User: How does a small helical binder cover a patch of exposed hydrophobic side chains while accommodating the polar groups among them? The target is a bacterial DUF302 domain-containing protein, and the binder is a 72-residue minibinder.

Target: MTDTGTDLGLSTTVTASFADAVDAAKRALAEQGFGVLTEIDMQATLKAKLGHDMEDYRILGACNPPLAHRAVEIDRQIGLLLPCNVVVRRSPDNDTDIIIEAMNPQLMVQLTGQPALAPIAADAAARLQAAIDSLHHRP

Starting binder: SAARRRALIAAIDRQYDQYKEFLDIIEEGMALEGGQGDPDEDAQAEEAIRFLPAELNKLRFMRSLLEAQPDN

This is the structural model for those sequences.
């Protein structure tokens, strides 16, 4: 059947201005304990450096420190998979839709083969899903 | 399963190619400016130049972990 669970991420689409969608995503992540450590405005950077046109595209490097700490204690190599990125980008299908995608923390179990990570990955995934779901309740 | 593993590797490869393209564009733009770019734009680009190589390494690592797994 479809392997939608094999995608790298969790995603949603909202109708909002790009700036509002970025702000909403940051607040939703914070409510779930994820701090944004890195923010890259890819559209502006590519435009500035080579005049390359692309859609509005923002990358947020997000981390929930208690969950990250627990994961690294189980397998030090998890540090190579952190932080989890959240991308906010304009939909190619229409100008009013903003796509918000978060890396799926459940992948850390698949990638490492460490069943001990499963509860941490599930907690992180549930929190990210809750953040994404809350974006539909924001006018 | 082997199908799930292949799908994940394909997704990783697509993301890698996209980030590599972003990095190539930024590095080319910086080289053409020869250090004469706008300071604000240069600071923005330097943050991306620190970020993107680290992300490419992460994606390479993820790919290597999947390749080491049995097909089952």
């Amino acid at each position: 059947m479809t392997d939608t669970g094999t995608d790298l991420g969790l995603s949603t689409t909202v109708t909002a201005s790009f700036a509002d969608a970025v702000d909403a995503a940051k607040r939703a992540l914070a409510e779930q304990g994820f701090g944004v450590l890195t923010e890259i405005d890819m559209q502006a950077t590519l435009k500035a450096k080579l005049g390359h046109d692309m859609e509005d595209y923002r990358i947020l490097g997000a981390c929930n420190p208690p969950l990250a700490h627990r994961a690294v204690e189980i397998d030090r190599q998890i540090g190579l998979l952190l932080p989890c990125n959240v991308v906010v980008r304009r939909s190619p299908d229409n100008d009013t839709d903003i796509i918000i995608e978060a890396m799926n923390p459940q992948l850390m179990v698949q990638l490492t083969g460490q069943p001990a990570l499963a509860p941490i990955a599930a907690d992180a995934a549930a929190r990210l899903q809750a953040a994404i779901d809350s974006l539909h309740h924001r006018p | 399963s082997a199908a799930r593993r292949r799908a994940l590797i394909a997704a990783i490869d697509r993301q890698y190619d996209q980030y590599k393209e972003f990095l190539d564009i930024i590095e080319e733009g910086m080289a053409l400016e020869g250090g004469q770019g706008d300071p604000d734009e240069d600071a923005q680009a330097e943050e991306a130049i620190r970020f993107l190589p680290a992300e490419l390494n992460k994606l390479r690592f993820m790919r290597s972990l999947l390749e080491a797994q049995p097909d089952n």

Advisor: It has to match both shape and chemistry, here using two helices. All structures and outcomes are computed, not measured. Each step mutates the parent, the best binder so far.

User: The first step puts methionine in place of Gln18, leucine in place of Lys58 and tryptophan in place of Leu66. I claim variant and parent bind about equally. True?

Advisor: False; predicted binding is far worse. In the parent, Gln18 hydrogen-bonds to target Tyr57, Lys58 to the target's Pro83 backbone, and Leu66 touches target Leu111. Losing those bonds may matter, but the variant has no reliable modelled placement to check.

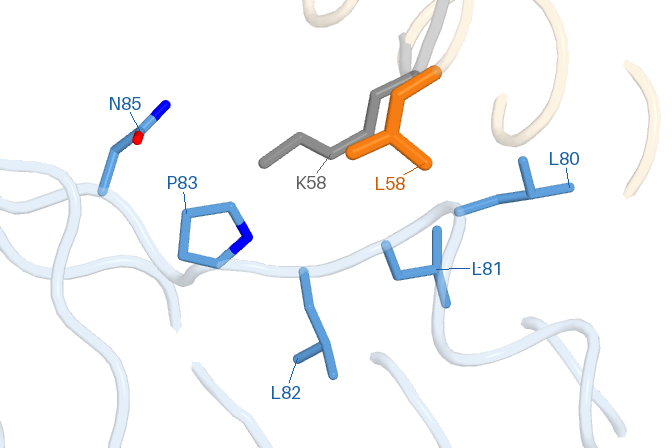
Leucine in place of Lys58, overlaid on the parent's pose near target Leu81 and Pro83, with the old side chain gray, the new orange and target residues blue. In every panel, a dashed line is a polar contact in that particular model; the discussion ignores those that don't recur across predictions.

User: Would methionine in place of Phe51 improve on the parent?

Advisor: No, it is a predicted setback. Phenylalanine spans target Ile40, Ile59 and Asn85; methionine keeps Ile40 and reaches Thr38 but leaves the other two. A broad ring seems to cover these strands better.

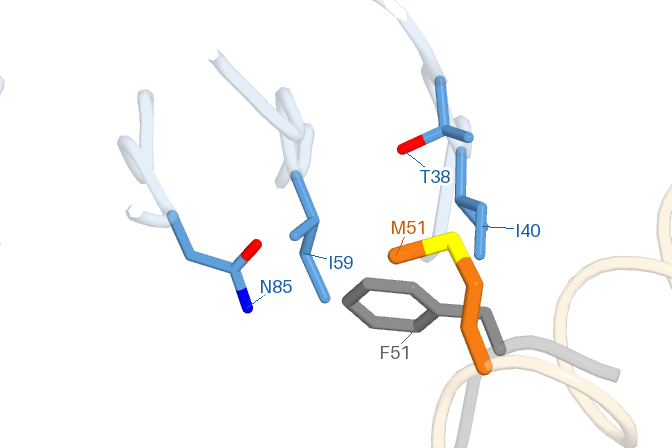
Methionine in place of Phe51, with target Thr38, Ile40, Ile59 and Asn85.

User: True or false: tyrosine in place of Arg4, with aspartate in place of Leu66, weakens binding.

Advisor: True, severely, in the prediction. Arg4's hydrogen bond to target Gln110 and Leu66's hydrophobic contact with target Leu111 are both at stake, but no dependable complex emerges to separate them.

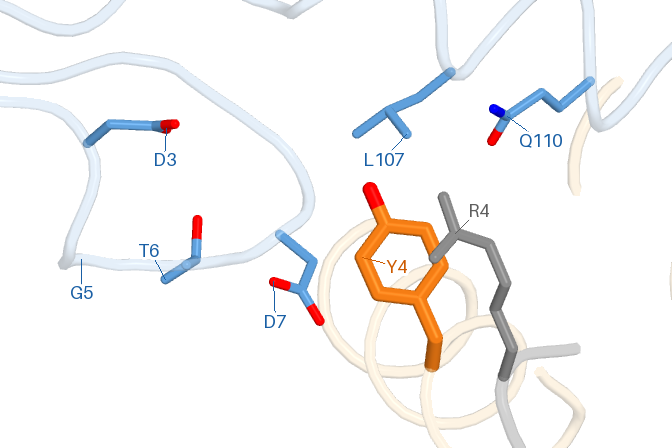
Tyrosine in place of Arg4, near target Asp7, Leu107 and Gln110.

User: Would you keep or drop alanine in place of Glu67?

Advisor: Either way; computed binding hardly shifts. Neither residue makes lasting contact with the target. The parent stays.

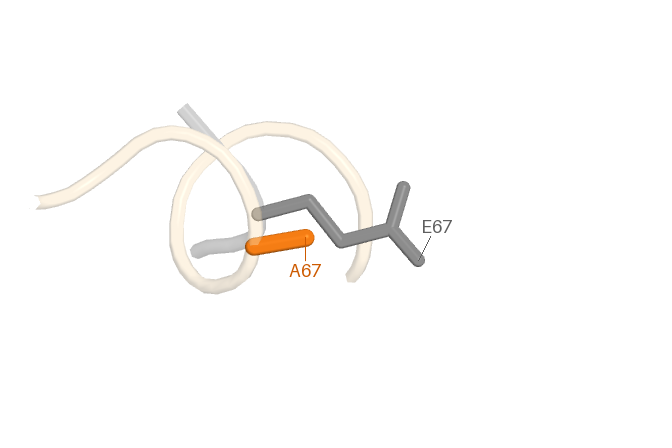
Alanine in place of Glu67, with no target residue close enough to draw.

User: With aspartate in place of Glu21, tyrosine in place of Phe22 and phenylalanine in place of Ile25, does the binder retain less affinity?

Advisor: Yes, far less is predicted. The parent's Phe22 and Ile25 flank target Leu46, while Glu21 has no stable contact. An added hydroxyl or ring might fit poorly there, though the variant's placement is too uncertain to tell.

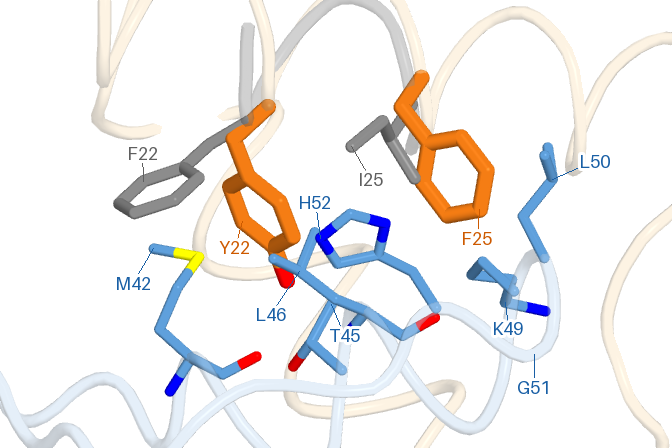
Tyrosine in place of Phe22 and phenylalanine in place of Ile25, overlaid on the parent's pose near target Met42, Leu46 and Leu50.

User: What happens with isoleucine in place of Phe22, leucine in place of Ala48 and phenylalanine in place of Leu52?

Advisor: Binding likely falls sharply. Phe22 and Leu52 share target Met42, and Ala48 grazes target Ile40 and Thr45. Redistributing bulk may spoil that fit, but no trustworthy arrangement is predicted.

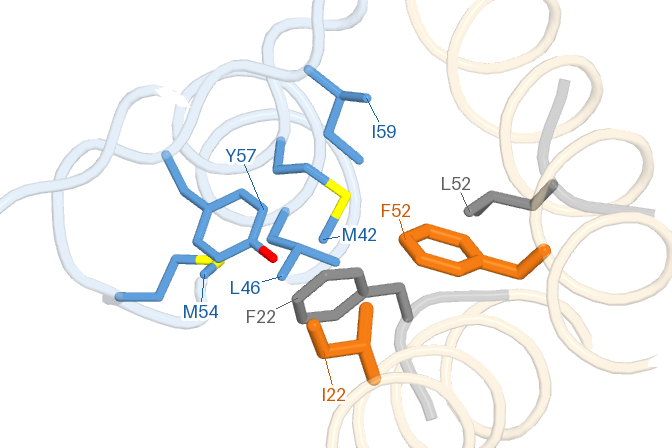
Isoleucine in place of Phe22 and phenylalanine in place of Leu52, near target Met42, Leu46 and Tyr57.

User: I claim leucine in place of Glu47 leaves binding about equal. True?

Advisor: True, as modelled. Glutamate rests against target Ile40, whereas leucine only brushes it and Glu39. Binder Gln44 also loses its hydrogen bond to target Thr45, at no evident net cost. The parent stays.

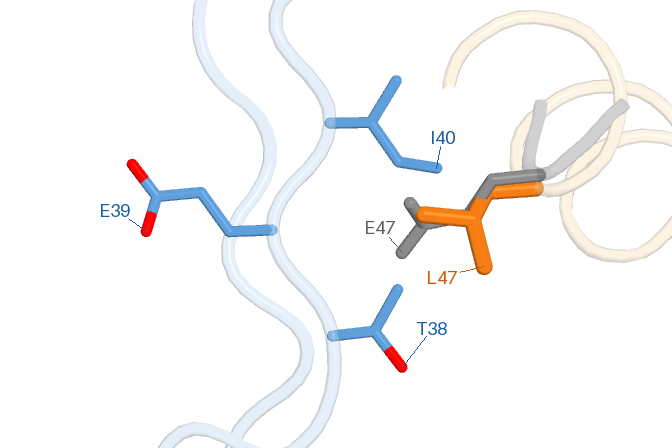
Leucine in place of Glu47, with target Glu39 and Ile40.

User: Would leucine in place of Glu28, with methionine in place of Gln44, be an improvement?

Advisor: Yes, a predicted improvement, and this becomes the parent. Position 28 still meets target Leu50, and position 44 still meets target Ala44 and Thr45, without the hydrogen bond. Nonpolar side chains plausibly suit these surfaces better, but neither mutation can be credited alone.

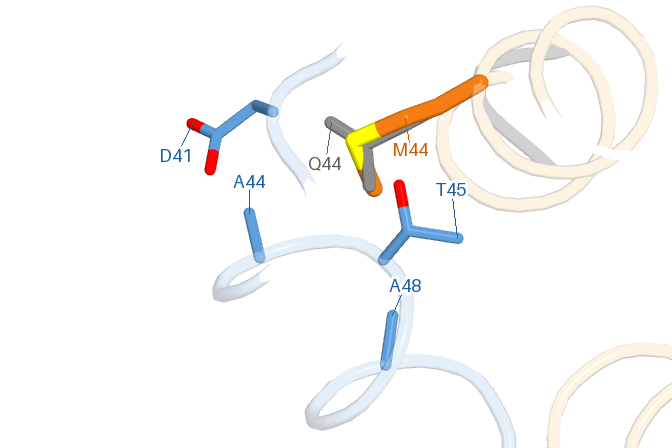
Methionine in place of Gln44, with target Ala44 and Thr45.

User: True or false: binding weakens with tryptophan in place of Phe22, glutamine in place of Met44 and tryptophan in place of Phe61.

Advisor: False; predicted binding is roughly equal, so the parent stays. Both tryptophans keep their predecessors' partners, including target Gln77, Leu80 and Leu81 for position 61. Glutamine restores the bond to target Thr45. The individual effects could be small or could cancel.

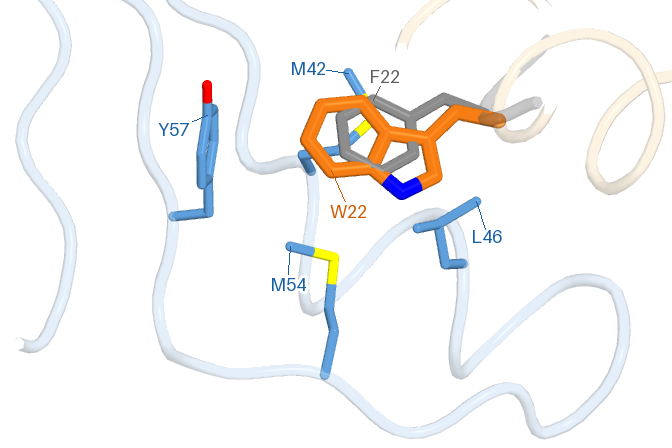
Tryptophan in place of Phe22, with target Met42, Leu46, Met54 and Tyr57.

User: Keep or drop aspartate in place of Glu55?

Advisor: Drop it; modelled binding suffers. The hydrogen bond to target Asn85 survives, but binder Phe22 loses target Tyr57 and binder Phe51 loses target Ile59. The shorter side chain may pull the interface out of register, and new contacts from binder Tyr19 and Leu52 apparently don't compensate.

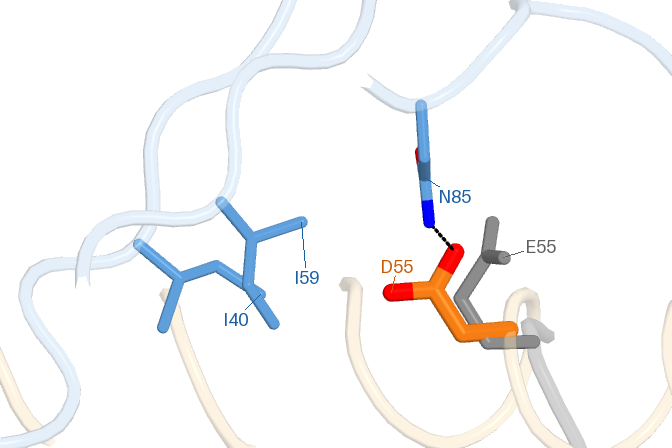
Aspartate in place of Glu55, with target Ile40, Ile59 and Asn85.

User: Does tryptophan in place of Phe22, alone, retain less affinity?

Advisor: No, it is predicted to hold more, and becomes the parent. It touches the same target residues, Met42, Leu46, Met54 and Tyr57, so the larger ring probably fills that hydrophobic space more completely. Its earlier companion mutations may have masked the gain.

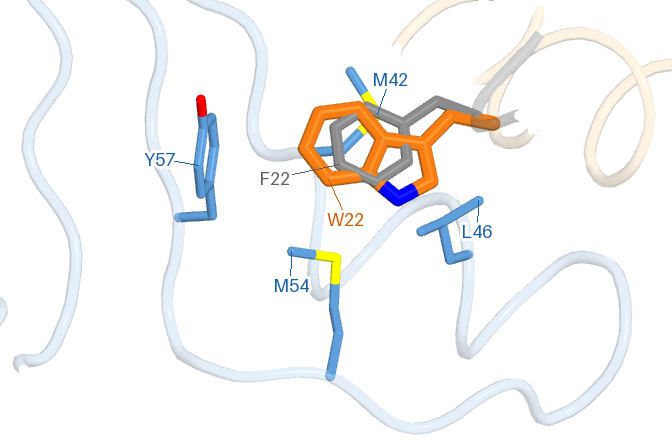
Tryptophan alone in place of Phe22, amid target Met42, Leu46, Met54 and Tyr57.

User: What happens with valine in place of Ile25, tryptophan in place of Lys58 and glutamine in place of Phe61?

Advisor: Binding likely goes down. Valine no longer reaches target His52. Tryptophan gains target Met108 but gives up the bond to the Pro83 backbone, and glutamine abandons target Gln77, Leu80 and Leu81. Any of these losses could contribute.

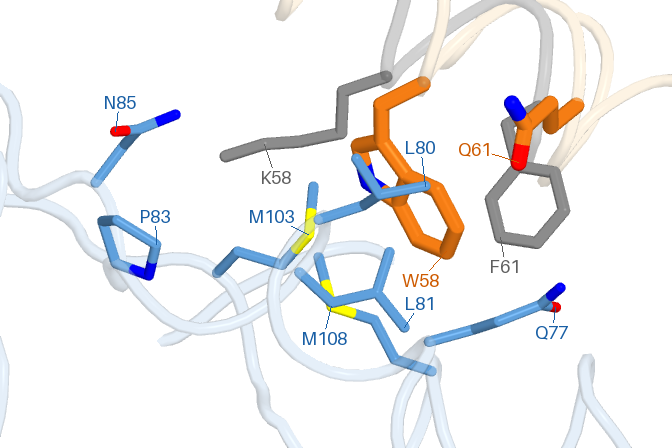
Tryptophan in place of Lys58 and glutamine in place of Phe61, near target Leu80, Leu81, Pro83 and Met108.

User: I claim aspartate in place of Glu41 binds about as well as the parent. True?

Advisor: True, by the prediction. Both acids lie against target Ala48. Binder Arg4 gains a bond to target Gln110 and binder Phe51 touches target Asn85, without clear benefit. The parent stays.

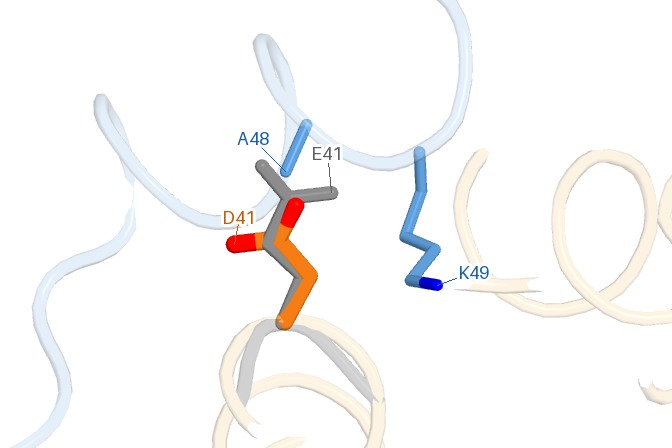
Aspartate in place of Glu41, with target Ala48 and Lys49.

User: Would glutamate in place of Leu52 improve on the parent?

Advisor: No, it is a large predicted setback. Both touch target Met42, but glutamate brings a charge against that nonpolar side chain, probably shedding water with no partner to repay the cost.

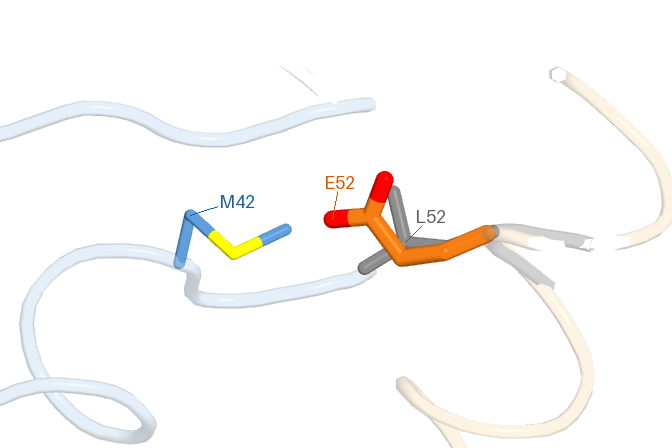
Glutamate in place of Leu52, beside target Met42.

User: True or false: binding weakens with glutamate in place of Ala7, isoleucine in place of Ala11 and isoleucine in place of Met44.

Advisor: True, it is modelled as weaker. Positions 7 and 11 lose touch with target Asp7, which the new glutamate might repel. Ile44 keeps target Ala44 but trades packing on Thr45 for a backbone hydrogen bond. Binder Glu33 also stops pressing against target Lys49. No single cause stands out.

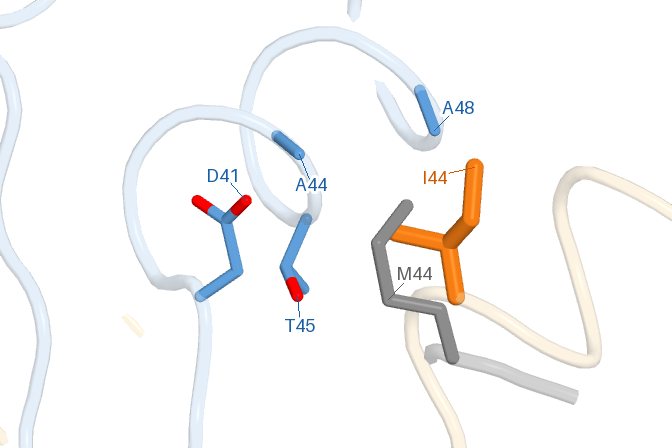
Isoleucine in place of Met44, with target Ala44 and Thr45.

User: Keep or drop valine in place of Tyr19, histidine in place of Ile26 and aspartate in place of Glu33?

Advisor: Drop them; predicted binding suffers badly. In the parent, Tyr19 covers target Ile59, Ile26 covers target Thr45 and Leu46, and Glu33 forms a salt bridge with target Lys49. Smaller or more polar replacements may undermine these contacts, but the variant cannot be placed with confidence.

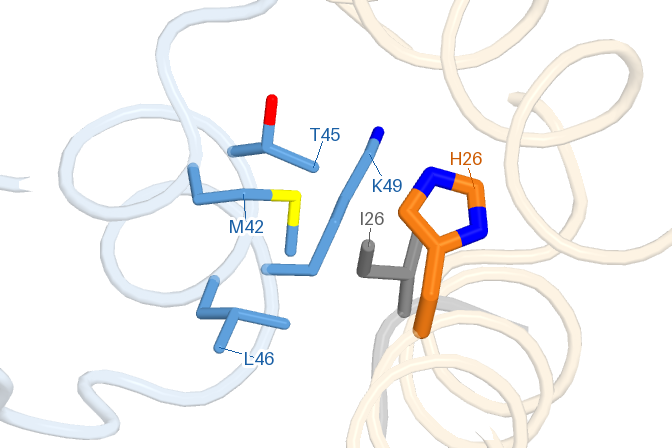
Histidine in place of Ile26, near target Thr45, Leu46 and Lys49.

User: Is less affinity retained with leucine in place of Glu27, aspartate in place of Glu41 and aspartate in place of Pro53?

Advisor: No, more is predicted, and all three enter the parent. Asp41 keeps target Ala48 and binder Phe51 gains target Asn85, just as in the neutral step with Asp41 alone. Positions 27 and 53 have no persistent target contact, so contacts don't explain the gain. Removing proline might steady the second helix.

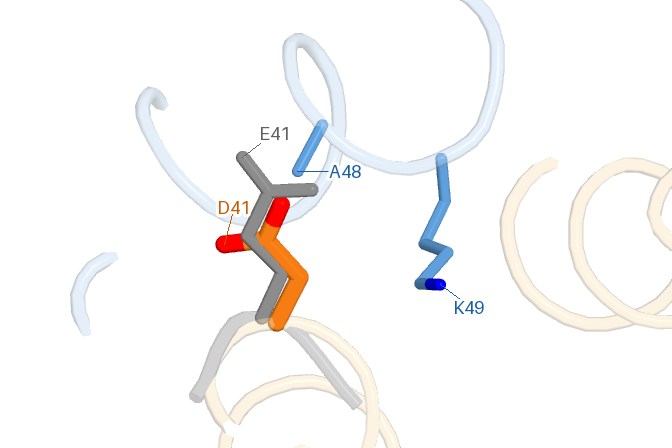
Aspartate in place of Glu41, near target Ala48 and Lys49.

User: What happens with phenylalanine in place of Ile26 and valine in place of Leu52?

Advisor: Binding likely declines. Phenylalanine adds target Met42 to Thr45 and Leu46, while valine scarcely reaches Met42. Either crowding by the ring or loss of leucine's reach could be responsible.

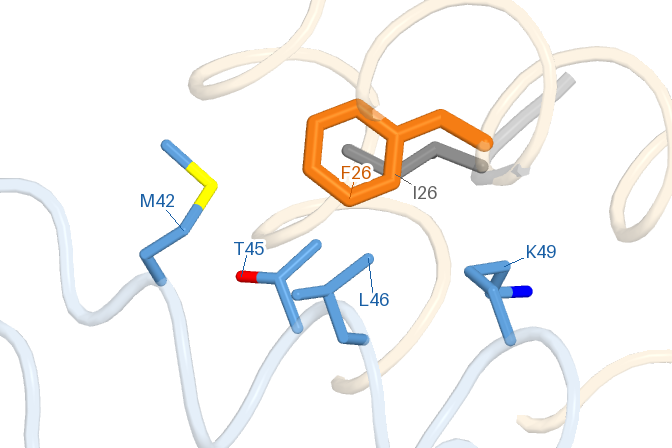
Phenylalanine in place of Ile26, with target Met42, Thr45 and Leu46.

User: Which design is best overall?

Advisor: The current parent, carrying Trp22, Leu27, Leu28, Asp41, Met44 and Asp53. It is predicted to bind far better than the start, with a confidently modelled interface.

Final binder: SAARRRALIAAIDRQYDQYKEWLDIILLGMALEGGQGDPDDDAMAEEAIRFLDAELNKLRFMRSLLEAQPDN

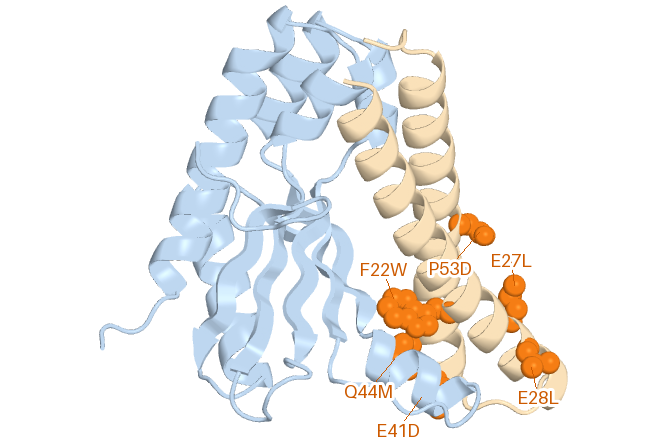
The whole final complex, with the target pale blue, the binder pale orange and side chains that differ from the start as orange spheres.

User: What does this target want from a binder?

Advisor: The predictions favor broad hydrophobic coverage. Single mutations support tryptophan at binder position 22 among target Met42, Leu46, Met54 and Tyr57, phenylalanine at 51 over target Ile40 and Ile59, leucine at 52 against target Met42, and glutamate at 55 reaching target Asn85.

Evidence from combined mutations is less direct. It favors nonpolar side chains at binder positions 25, 26, 28 and 44, aromatics at 19 and 61, and keeping Lys58 for the target's Pro83 backbone, Glu33 for target Lys49 and Leu66 for target Leu111. Positions 41, 47 and 67 tolerate the replacements tried. The predictions argue against a charge at 52, methionine at 51 and a shorter acid at 55, even when the nearest contact survives.